The target is a HAD family phosphatase from Eubacteriales, or possibly one domain of it. Its site is a largely hydrophobic patch of helices and loops with a polar rim.

Target sequence: MGDIVNKDIAVIFDFNGTCIFDKKYHEKAWQIYIEELTLNPVADKDTAFWISGKSPKEILEHFLGYELSSSMIEQFAEEKERVYRSLIVKDDVRLAPGLESFLNYLLLAQIPRTICAATYLSNINLYFERYGLDRWFKWEDIVIQGNESDLLHHPHPDMYKAAINRLGFSADKTVVFEDSAPGVKAAYSAGVKHIIAVTGDSWNTNLIKMDGVYAEIKDFTELNPDNF

Starting binder, an 89-residue miniprotein: SLLDKLGEREMEALMFLFENEQFSDDEEDDEGLSEEEKKLKKRGKFAFMVLLEKYGTDEIKEDYKDAKTNAEKGVILYKLMQRYKKSQQ

Folding the sequences together gives this model.
């Protein structure tokens, strides 16, 4: 009977900001890319004001000085991701503390798990190669924003609904780890009632107040595996 | 140099390509363009190739060979226009 309780849950991980603390690498990649693209330096104050917390559309239209189609924004943003990936490799960026131990526990406890990531296919390919994610995750279960053109993006629940369906599990028995307000809202709207906010990469101190969020952790070393 | 002589007509034509993403060689994609817009497109594509030859780095030229979409070509044109603009300073 105790094993049935452990097999009654599934886990979905957001990736960027949750499994990897990479916020500063995305910001640095934007600064480098914009400097390369415009052939002008980007002052530190302009980086803080016009890059941090901004969408690709906001960043690109500000620095380039043109309104851009969504296709153009996507193309520029994909090129920025090459810079981001090079920084991840150069600095040998690692998974969030405690994540590997937790994934090993989930594997041994036979708790189903997948990733729901608002990032590009090329980034997920890098993560799979560098971190050996296939040890813990089945590729066919992964939901990737850049690979799912028919799914609406966060805060819409589509991506989390797809991830839950691929696991073959119910939303009310699924635990989600998330670091962003749009991702939390998406998970809750998909029916997830058990969201753990991960704060090690962000300073969004209000996630704990959002519907469905019942715990906050800095990183995965703060987890008690007995709660899963 | 030839590129130092780009006039306002060439710049207008390049901006038409960029703003309207009109890079396709396919005549079917020219449907809906006025005769003036077709002339701008032709002039712009010529000016684009001149910029690519004169200001394209090896990387930019390689990207152009691989470009399949209007958005990819738009990104390349922006880079070339920035390099041209810098050369005029």
């Amino acid at each position: 009977m105790g094993d049935i309780v452990n097999k009654d849950i599934a886990v979905i991980f957001d990736f960027n900001g949750t499994c990897i603390f990479d916020k500063k690498y995305h910001e640095k990649a934007w600064q480098i890319y914009i400097e390369e693209l415009t052939l002008n330096p980007v002052a530190d104050k302009d980086t803080a004001f016009w890059i941090s917390g901004k969408s690709p559309k906001e960043i690109l239209e500000h620095f380039l000085g043109y309104e851009l189609s969504s296709s153009m924004i996507e193309q520029f943003a994909e090129e920025k991701e090459r810079v981001y990936r090079s920084l991840i490799v150069k600095d040998d960026v690692r998974l969030a503390p405690g994540l590997e131990s937790f994934l090993n526990y989930l594997l041994l406890a036979q708790i189903p798990r997948t990733i729901c990531a608002a990032t590009y296919l090329s980034n997920i390919n890098l993560y799979f190669e560098r971190y050996g994610l296939d040890r813990w995750f089945k590729w066919e279960d992964i939901v990737i924003q850049g690979n799912e053109s028919d799914l609406l993006h966060h805060p819409h629940p589509d991506m989390y609904k797809a991830a839950i369906n691929r696991l073959g599990f119910s939303a009310d028995k699924t635990v989600v780890f998330e670091d962003s307000a749009p991702g939390v809202k998406a998970a809750y709207s998909a029916g997830v009632k058990h969201i753990i906010a991960v704060t090690g990469d962000s300073w969004n101190t209000n996630l704990i107040k959002m519907d469905g969020v019942y715990a906050e952790i800095k990183d995965f070393t703060e987890l008690n595996p007995d709660n899963f | 140099s030839l590129l130092d002589k780009l006039g306002e007509r060439e710049m207008e034509a390049l901006m038409f390509l960029f703003e309207n993403e009109q890079f396709s060689d396919d005549e079917e994609d020219d449907e809906g363009l006025s005769e003036e817009e077709k002339k701008l497109k032709k002039r712009g594509k010529f000016a684009f190739m001149v910029l690519l030859e004169k200001y394209g780095t090896d990387e930019i030229k390689e990207d152009y060979k691989d470009a399949k979409t209007n958005a990819e070509k738009g990104v390349i044109l922006y880079k070339l226009m920035q390099r041209y603009k810098k050369s005029q300073q």

All structures and effects described here come from computational prediction, and none has been confirmed by experiment.

The target's Leu37, Leu64, Tyr66, Leu68, Met72 and Phe76 form the patch, bordered by Asn40, Ser69, Gln75 and Glu79. The binder approaches with its first and fourth helices and the loop carrying Glu21. Every mutation is in the binder, and each candidate is compared with the reference, the best design up to that point.

## Candidate 1: positions 21, 79 and 82

Glutamine in place of Glu21, arginine in place of Lys79 and alanine in place of Gln82 are predicted to diminish binding sharply. In the reference, Glu21 hydrogen-bonds to the target's Ser69, Lys79 lies against its Leu37 and forms a salt bridge with its Glu79, and Gln82 only grazes the surface. Glutamine and arginine could in principle keep those bonds, but the candidate has no reliable placement in which to check.

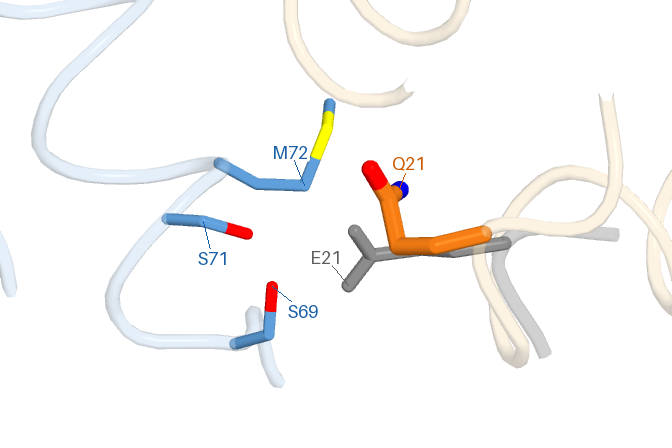
Glutamine in place of Glu21 near the target's Ser69, Ser71 and Met72, with the old side chain gray, the new one orange and target residues blue. Here and below, any dashes link polar atoms that lie close in one sampled model; a bond that most other predictions lack is treated as absent in the text.

## Candidate 2: positions 18, 79 and 82

With tyrosine in place of Phe18 and arginine in place of both Lys79 and Gln82, predicted binding is greatly diminished. Phe18 rests on the target's Tyr66, Leu68 and Met72, where an added hydroxyl might lack a partner. The model cannot position this candidate with confidence, and either arginine could also be responsible.

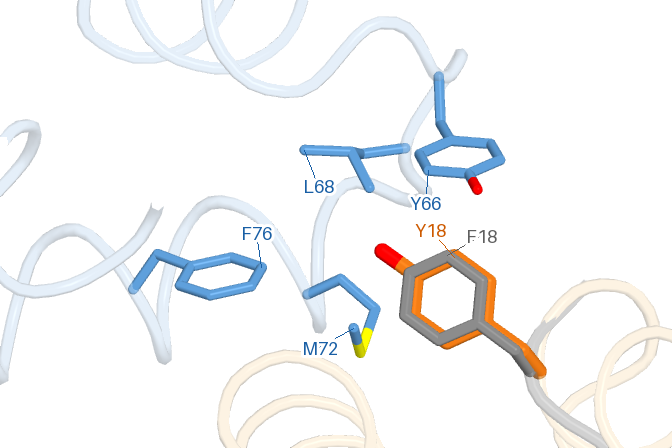
Tyrosine in place of Phe18, overlaid on the reference pose, by the target's Tyr66, Leu68 and Met72.

## Candidate 3: positions 18, 21 and 83

Lysine in place of Phe18, isoleucine in place of Glu21 and lysine in place of Arg83 are predicted to diminish binding severely. The docking becomes uncertain, plausibly because a charge replaces a hydrophobic ring and isoleucine cannot hydrogen-bond to the target's Ser69. Arg83 has only a marginal contact to lose, with the target's Leu39.

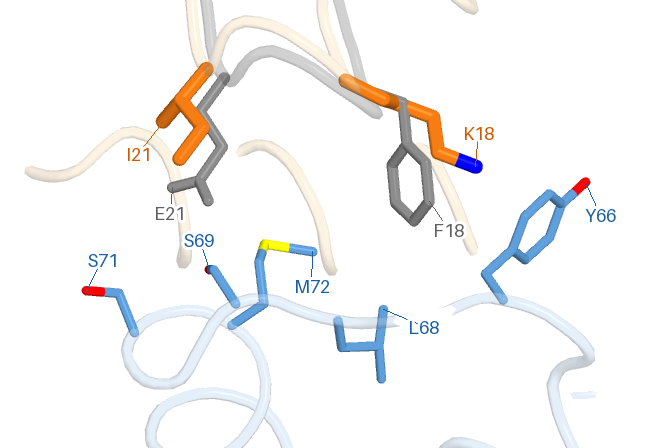
Lysine in place of Phe18 and isoleucine in place of Glu21, overlaid on the reference pose, near the target's Tyr66, Ser69 and Met72.

## Candidate 4: positions 72, 79 and 82

Asparagine in place of Glu72, histidine in place of Lys79 and aspartate in place of Gln82 are predicted to diminish binding markedly. No dependable complex emerges. Asparagine has less reach toward the target's Gln75, mostly neutral histidine is a poor partner for its Glu79, and aspartate brings charge near its Leu37 and Leu39. Any of these could contribute.

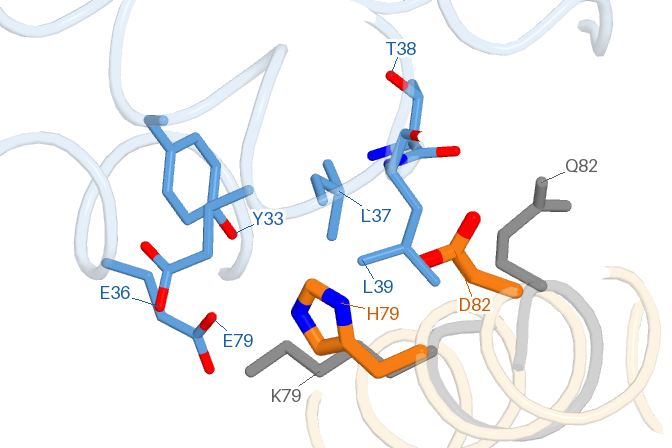
Histidine in place of Lys79 and aspartate in place of Gln82, overlaid on the reference pose, by the target's Leu37, Leu39 and Glu79.

## Candidate 5: position 18

Isoleucine in place of Phe18, on its own, is predicted to diminish binding steeply. The binder's position is no longer well defined, which suggests that this reference relies on the broad ring to cover the target's Tyr66, Leu68 and Met72.

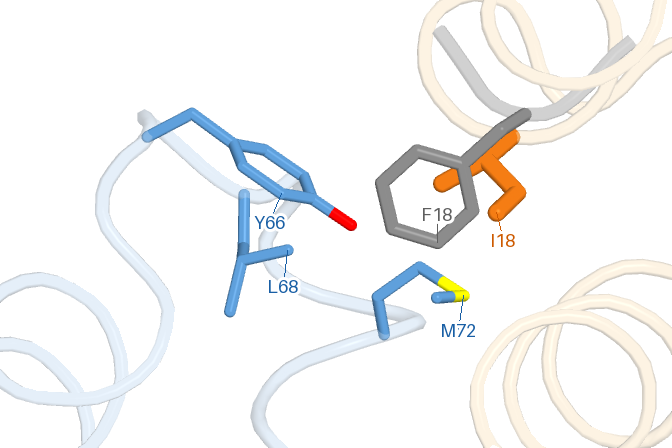
Isoleucine in place of Phe18 beside the target's Tyr66, Leu68 and Met72.

## Candidate 6: position 78

Isoleucine in place of Tyr78 is predicted to diminish binding. The tyrosine spans the target's Leu37, Leu64, Tyr66 and Phe76. The smaller isoleucine may leave part of that surface uncovered, although the modelled complex is too uncertain to show it.

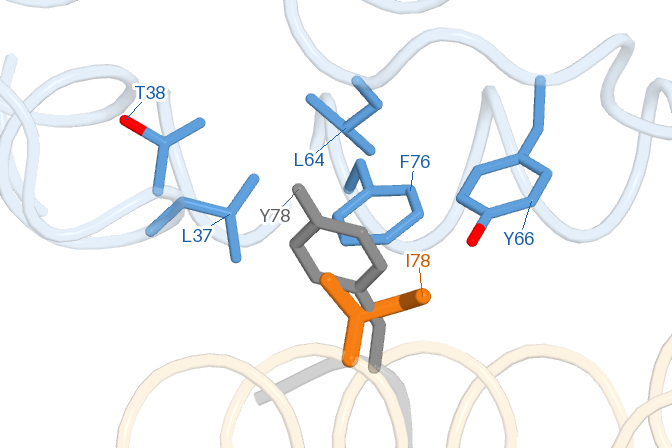
Isoleucine in place of Tyr78, overlaid on the reference pose, among the target's Leu37, Leu64, Tyr66 and Phe76.

## Candidate 7: positions 71, 72 and 75

Together, glutamate in place of Ala71, serine in place of Glu72 and glutamine in place of Val75 are predicted to diminish binding heavily. In the reference, Ala71 fits against the target's Ser71 and Met72, Glu72 against its Gln75, and Val75 against its Gln75 and Phe76. The candidate finds no convincing arrangement, perhaps because longer polar side chains crowd spaces held by compact nonpolar ones.

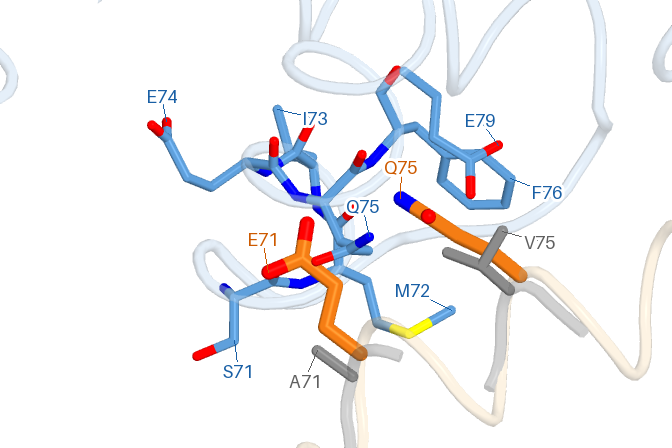
Glutamine in place of Val75 and glutamate in place of Ala71, overlaid on the reference pose, facing the target's Ser71, Met72, Gln75 and Phe76.

## Candidate 8: positions 37, 78 and 82

Aspartate in place of Glu37, isoleucine in place of Tyr78 and methionine in place of Gln82 are predicted to boost binding. Ile78 gives up the target's Leu37 and gains its Leu68, while Met82 settles against its Leu37, Thr38, Leu64 and Tyr66. Arg83 now leans on the target's Leu39, though Phe18 loses Leu68 and Glu21 loses its hydrogen bond.

Since isoleucine alone was unfavorable, flexible, nonpolar methionine probably fills space that the tyrosine vacates. Position 37 makes no stable target contact, but its contribution is not isolated. This candidate becomes the reference.

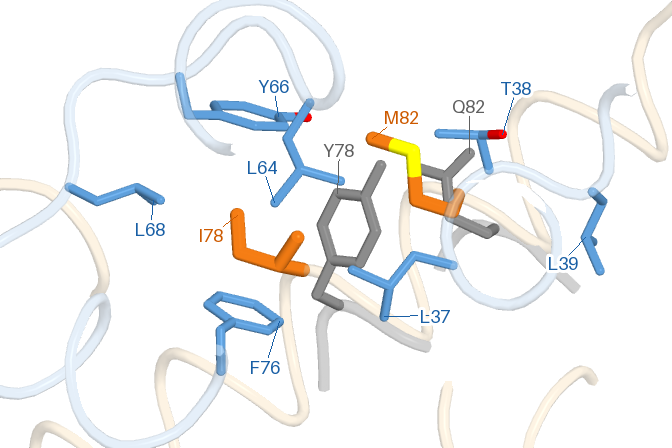
Isoleucine in place of Tyr78 and methionine in place of Gln82 amid the target's Leu37, Leu64, Tyr66 and Phe76.

## Candidate 9: positions 19, 37 and 66

Aspartate in place of Glu19, with glutamate in place of both Asp37 and Asp66, is predicted to diminish binding. All three preserve charge, and none makes lasting contact with the target before or after. The binder's Glu72 slips off the target's Gln75, but the contacts offer no direct explanation.

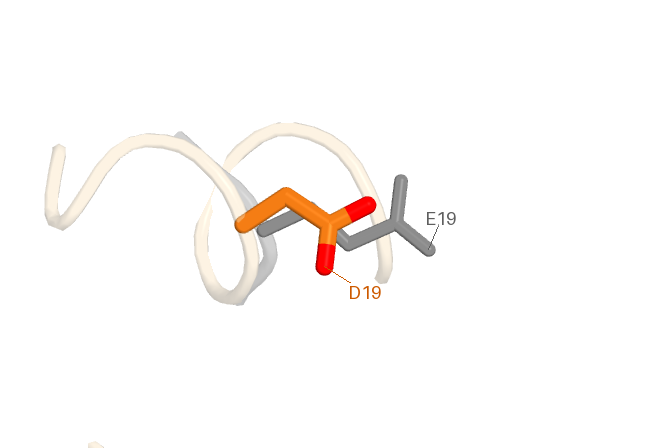
Aspartate in place of Glu19, with no target residue close enough to draw.

## Candidate 10: positions 18, 19 and 72

Predicted binding receives a boost from isoleucine in place of Phe18, asparagine in place of Glu19 and leucine in place of Glu72. Ile18 keeps the target's Met72 but loses its Tyr66, which the binder's Met81 now meets. Leu72 takes over the contact with the target's Gln75, Glu21 regains its hydrogen bond to Ser69, and Asn19 has no steady partner.

Removing two acids may suit this acidic target, and the remodelled fourth helix may make the ring dispensable where candidate 5 needed it. No mutation can be credited separately, and all three pass into the new reference.

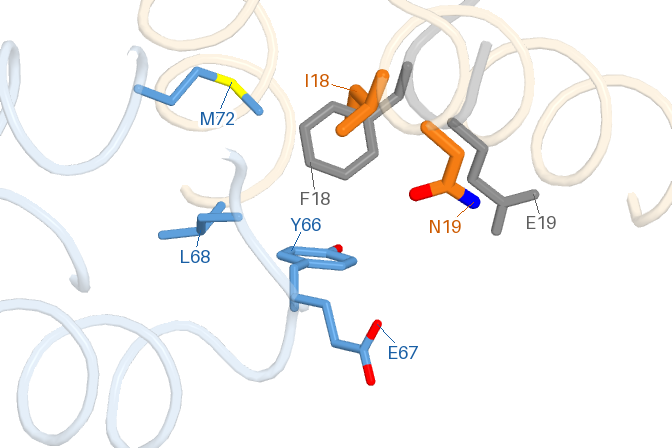
Isoleucine in place of Phe18 and asparagine in place of Glu19 near the target's Tyr66, Glu67, Leu68 and Met72.

## Candidate 11: positions 15, 71 and 78

Lysine in place of Met15, glutamine in place of Ala71 and threonine in place of Ile78 are predicted to diminish binding strongly. Lys15 still meets the target's Tyr66, and Gln71 extends to its Gln75. Thr78 trades the target's Leu68 for Leu37 and hydrogen-bonds to Tyr66, while Asn19 bonds to the backbone of the target's Glu67 and Ser69. Meanwhile, the binder's Glu21, Leu72 and Lys79 each lose a contact. The new hydrogen bonds apparently do not repay the cost of burying polar groups on a hydrophobic surface.

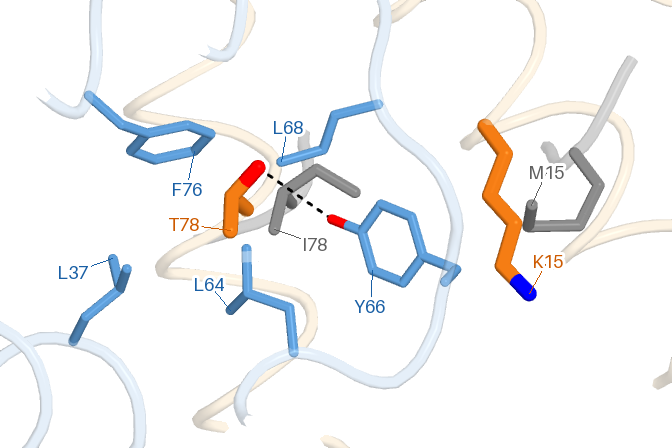
Threonine in place of Ile78 and lysine in place of Met15 by the target's Leu64, Tyr66, Leu68 and Phe76.

## Candidate 12: position 46

Lysine in place of Phe46 is predicted to boost binding. Neither side chain, on the binder's second helix, makes steady contact with the target, so contacts do not explain the gain. An effect on the binder's fold or overall charge is conceivable. The reference now includes Lys46.

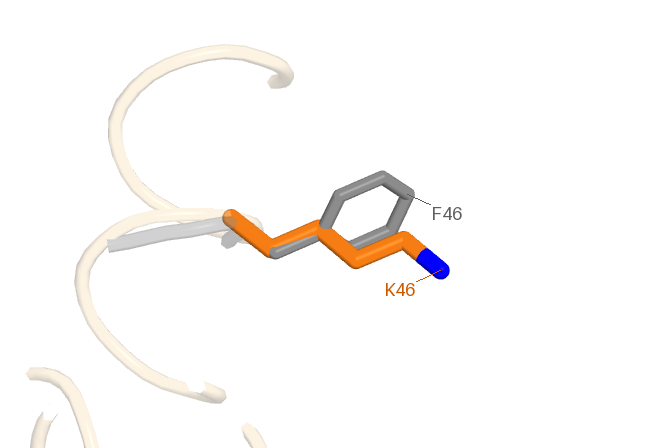
Lysine in place of Phe46, with no target residue within drawing range.

## Candidate 13: position 71

Serine in place of Ala71 leaves predicted binding essentially unchanged. Both small side chains nestle against the target's Ser71 and Met72, suggesting there is room for a hydroxyl but no reward for it. The reference keeps alanine.

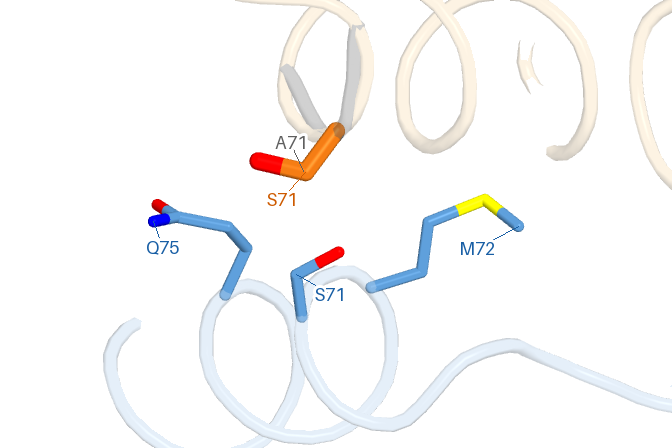
Serine in place of Ala71 opposite the target's Ser71, Met72 and Gln75.

## Candidate 14: positions 18, 78 and 89

Valine in place of Ile18, tyrosine in place of Ile78 and phenylalanine in place of Gln89 are predicted to diminish binding substantially. Val18 touches the target's Met72, and Phe89 loses a faint contact with its Asn40. Tyr78 shifts toward the target's Met72, leaving Leu64 and Phe76, while the binder's Glu21 and Ala71 each lose a contact. With Met82 present, the ring may no longer fit its original space.

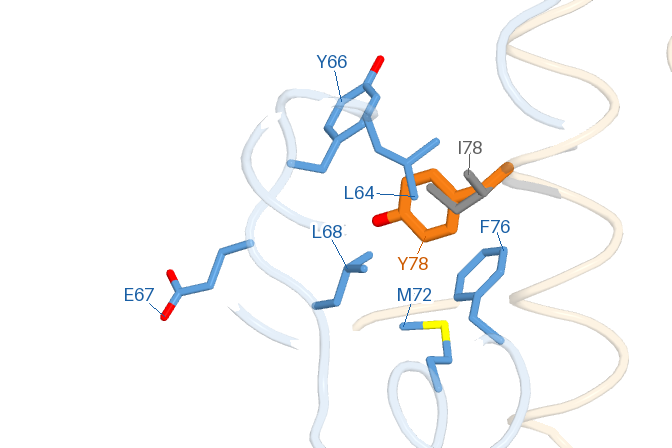
Tyrosine in place of Ile78 among the target's Leu64, Tyr66, Leu68, Met72 and Phe76.

## Candidate 15: positions 21, 79 and 89

Glycine in place of Glu21, proline in place of Lys79 and asparagine in place of Gln89 are predicted to diminish binding drastically. The model gives no trustworthy complex. Glycine has no side chain to reach the target's Ser69, and proline both removes the charge facing its Glu79 and is likely to distort the binder's fourth helix.

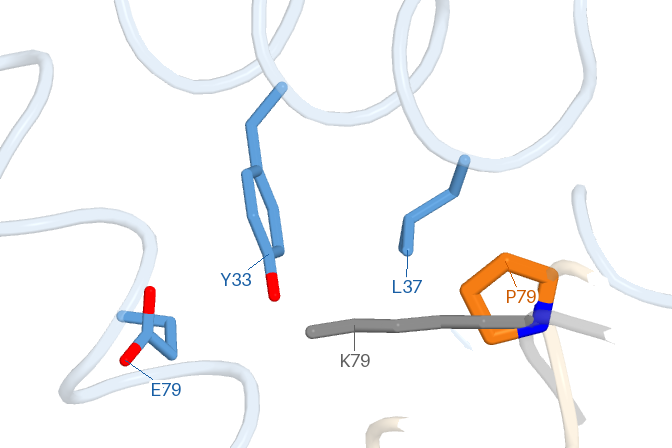
Proline in place of Lys79 near the target's Tyr33, Leu37 and Glu79.

## Candidate 16: positions 46, 72 and 81

Phenylalanine in place of Lys46, glutamate in place of Leu72 and lysine in place of Met81 are predicted to diminish binding by a wide margin. Glu72 and Lys81 only skim the target's Gln75 and Tyr66, respectively. Val75 picks up the target's Gln75, but Lys79 loses Leu37 and Met82 loses Tyr66. The charges probably loosen the hydrophobic fit, and restoring Phe46 undoes a favorable mutation.

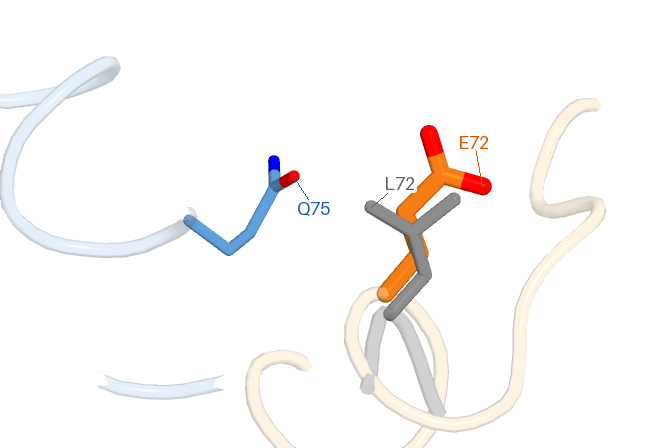
Glutamate in place of Leu72 beside the target's Gln75.

## What the target asks of a binder

Candidate 12 is the best design overall, with a confidently modelled interface and far stronger predicted binding than the start. It carries Ile18, Asn19, Asp37, Lys46, Leu72, Ile78 and Met82.

Final sequence: SLLDKLGEREMEALMFLINNEQFSDDEEDDEGLSEEDKKLKKRGKKAFMVLLEKYGTDEIKEDYKDAKTNALKGVILIKLMMRYKKSQQ

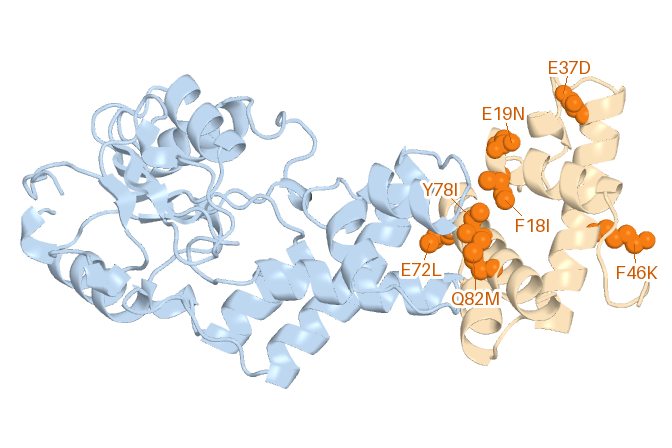
The final complex, with the target pale blue, the binder pale orange and side chains that differ from the start as orange spheres.

The predictions favor a nonpolar face on the binder's fourth helix. Ile78 and Met82 appear to work as a pair, covering the target's Leu37, Leu64, Tyr66, Leu68 and Phe76. Around them, Val75 meets the target's Met72 and Phe76, Leu72 meets its Gln75, and Met81 joins Met15 from the first helix on its Tyr66. Position 71 suits a small side chain, either alanine or serine.

The favored design keeps its polar bonds at the rim: Glu21 to the target's Ser69, Lys79 to its Glu79, and Lys86 to its Asn40 and Leu39 backbone, with Arg83 alongside. None of these is tested singly. Away from the interface, lysine is preferred to phenylalanine at position 46.

The predictions discourage charged or larger polar residues on the nonpolar face, proline within the fourth helix, and shrinking the aromatic side chains at 18 or 78 without accompanying changes nearby.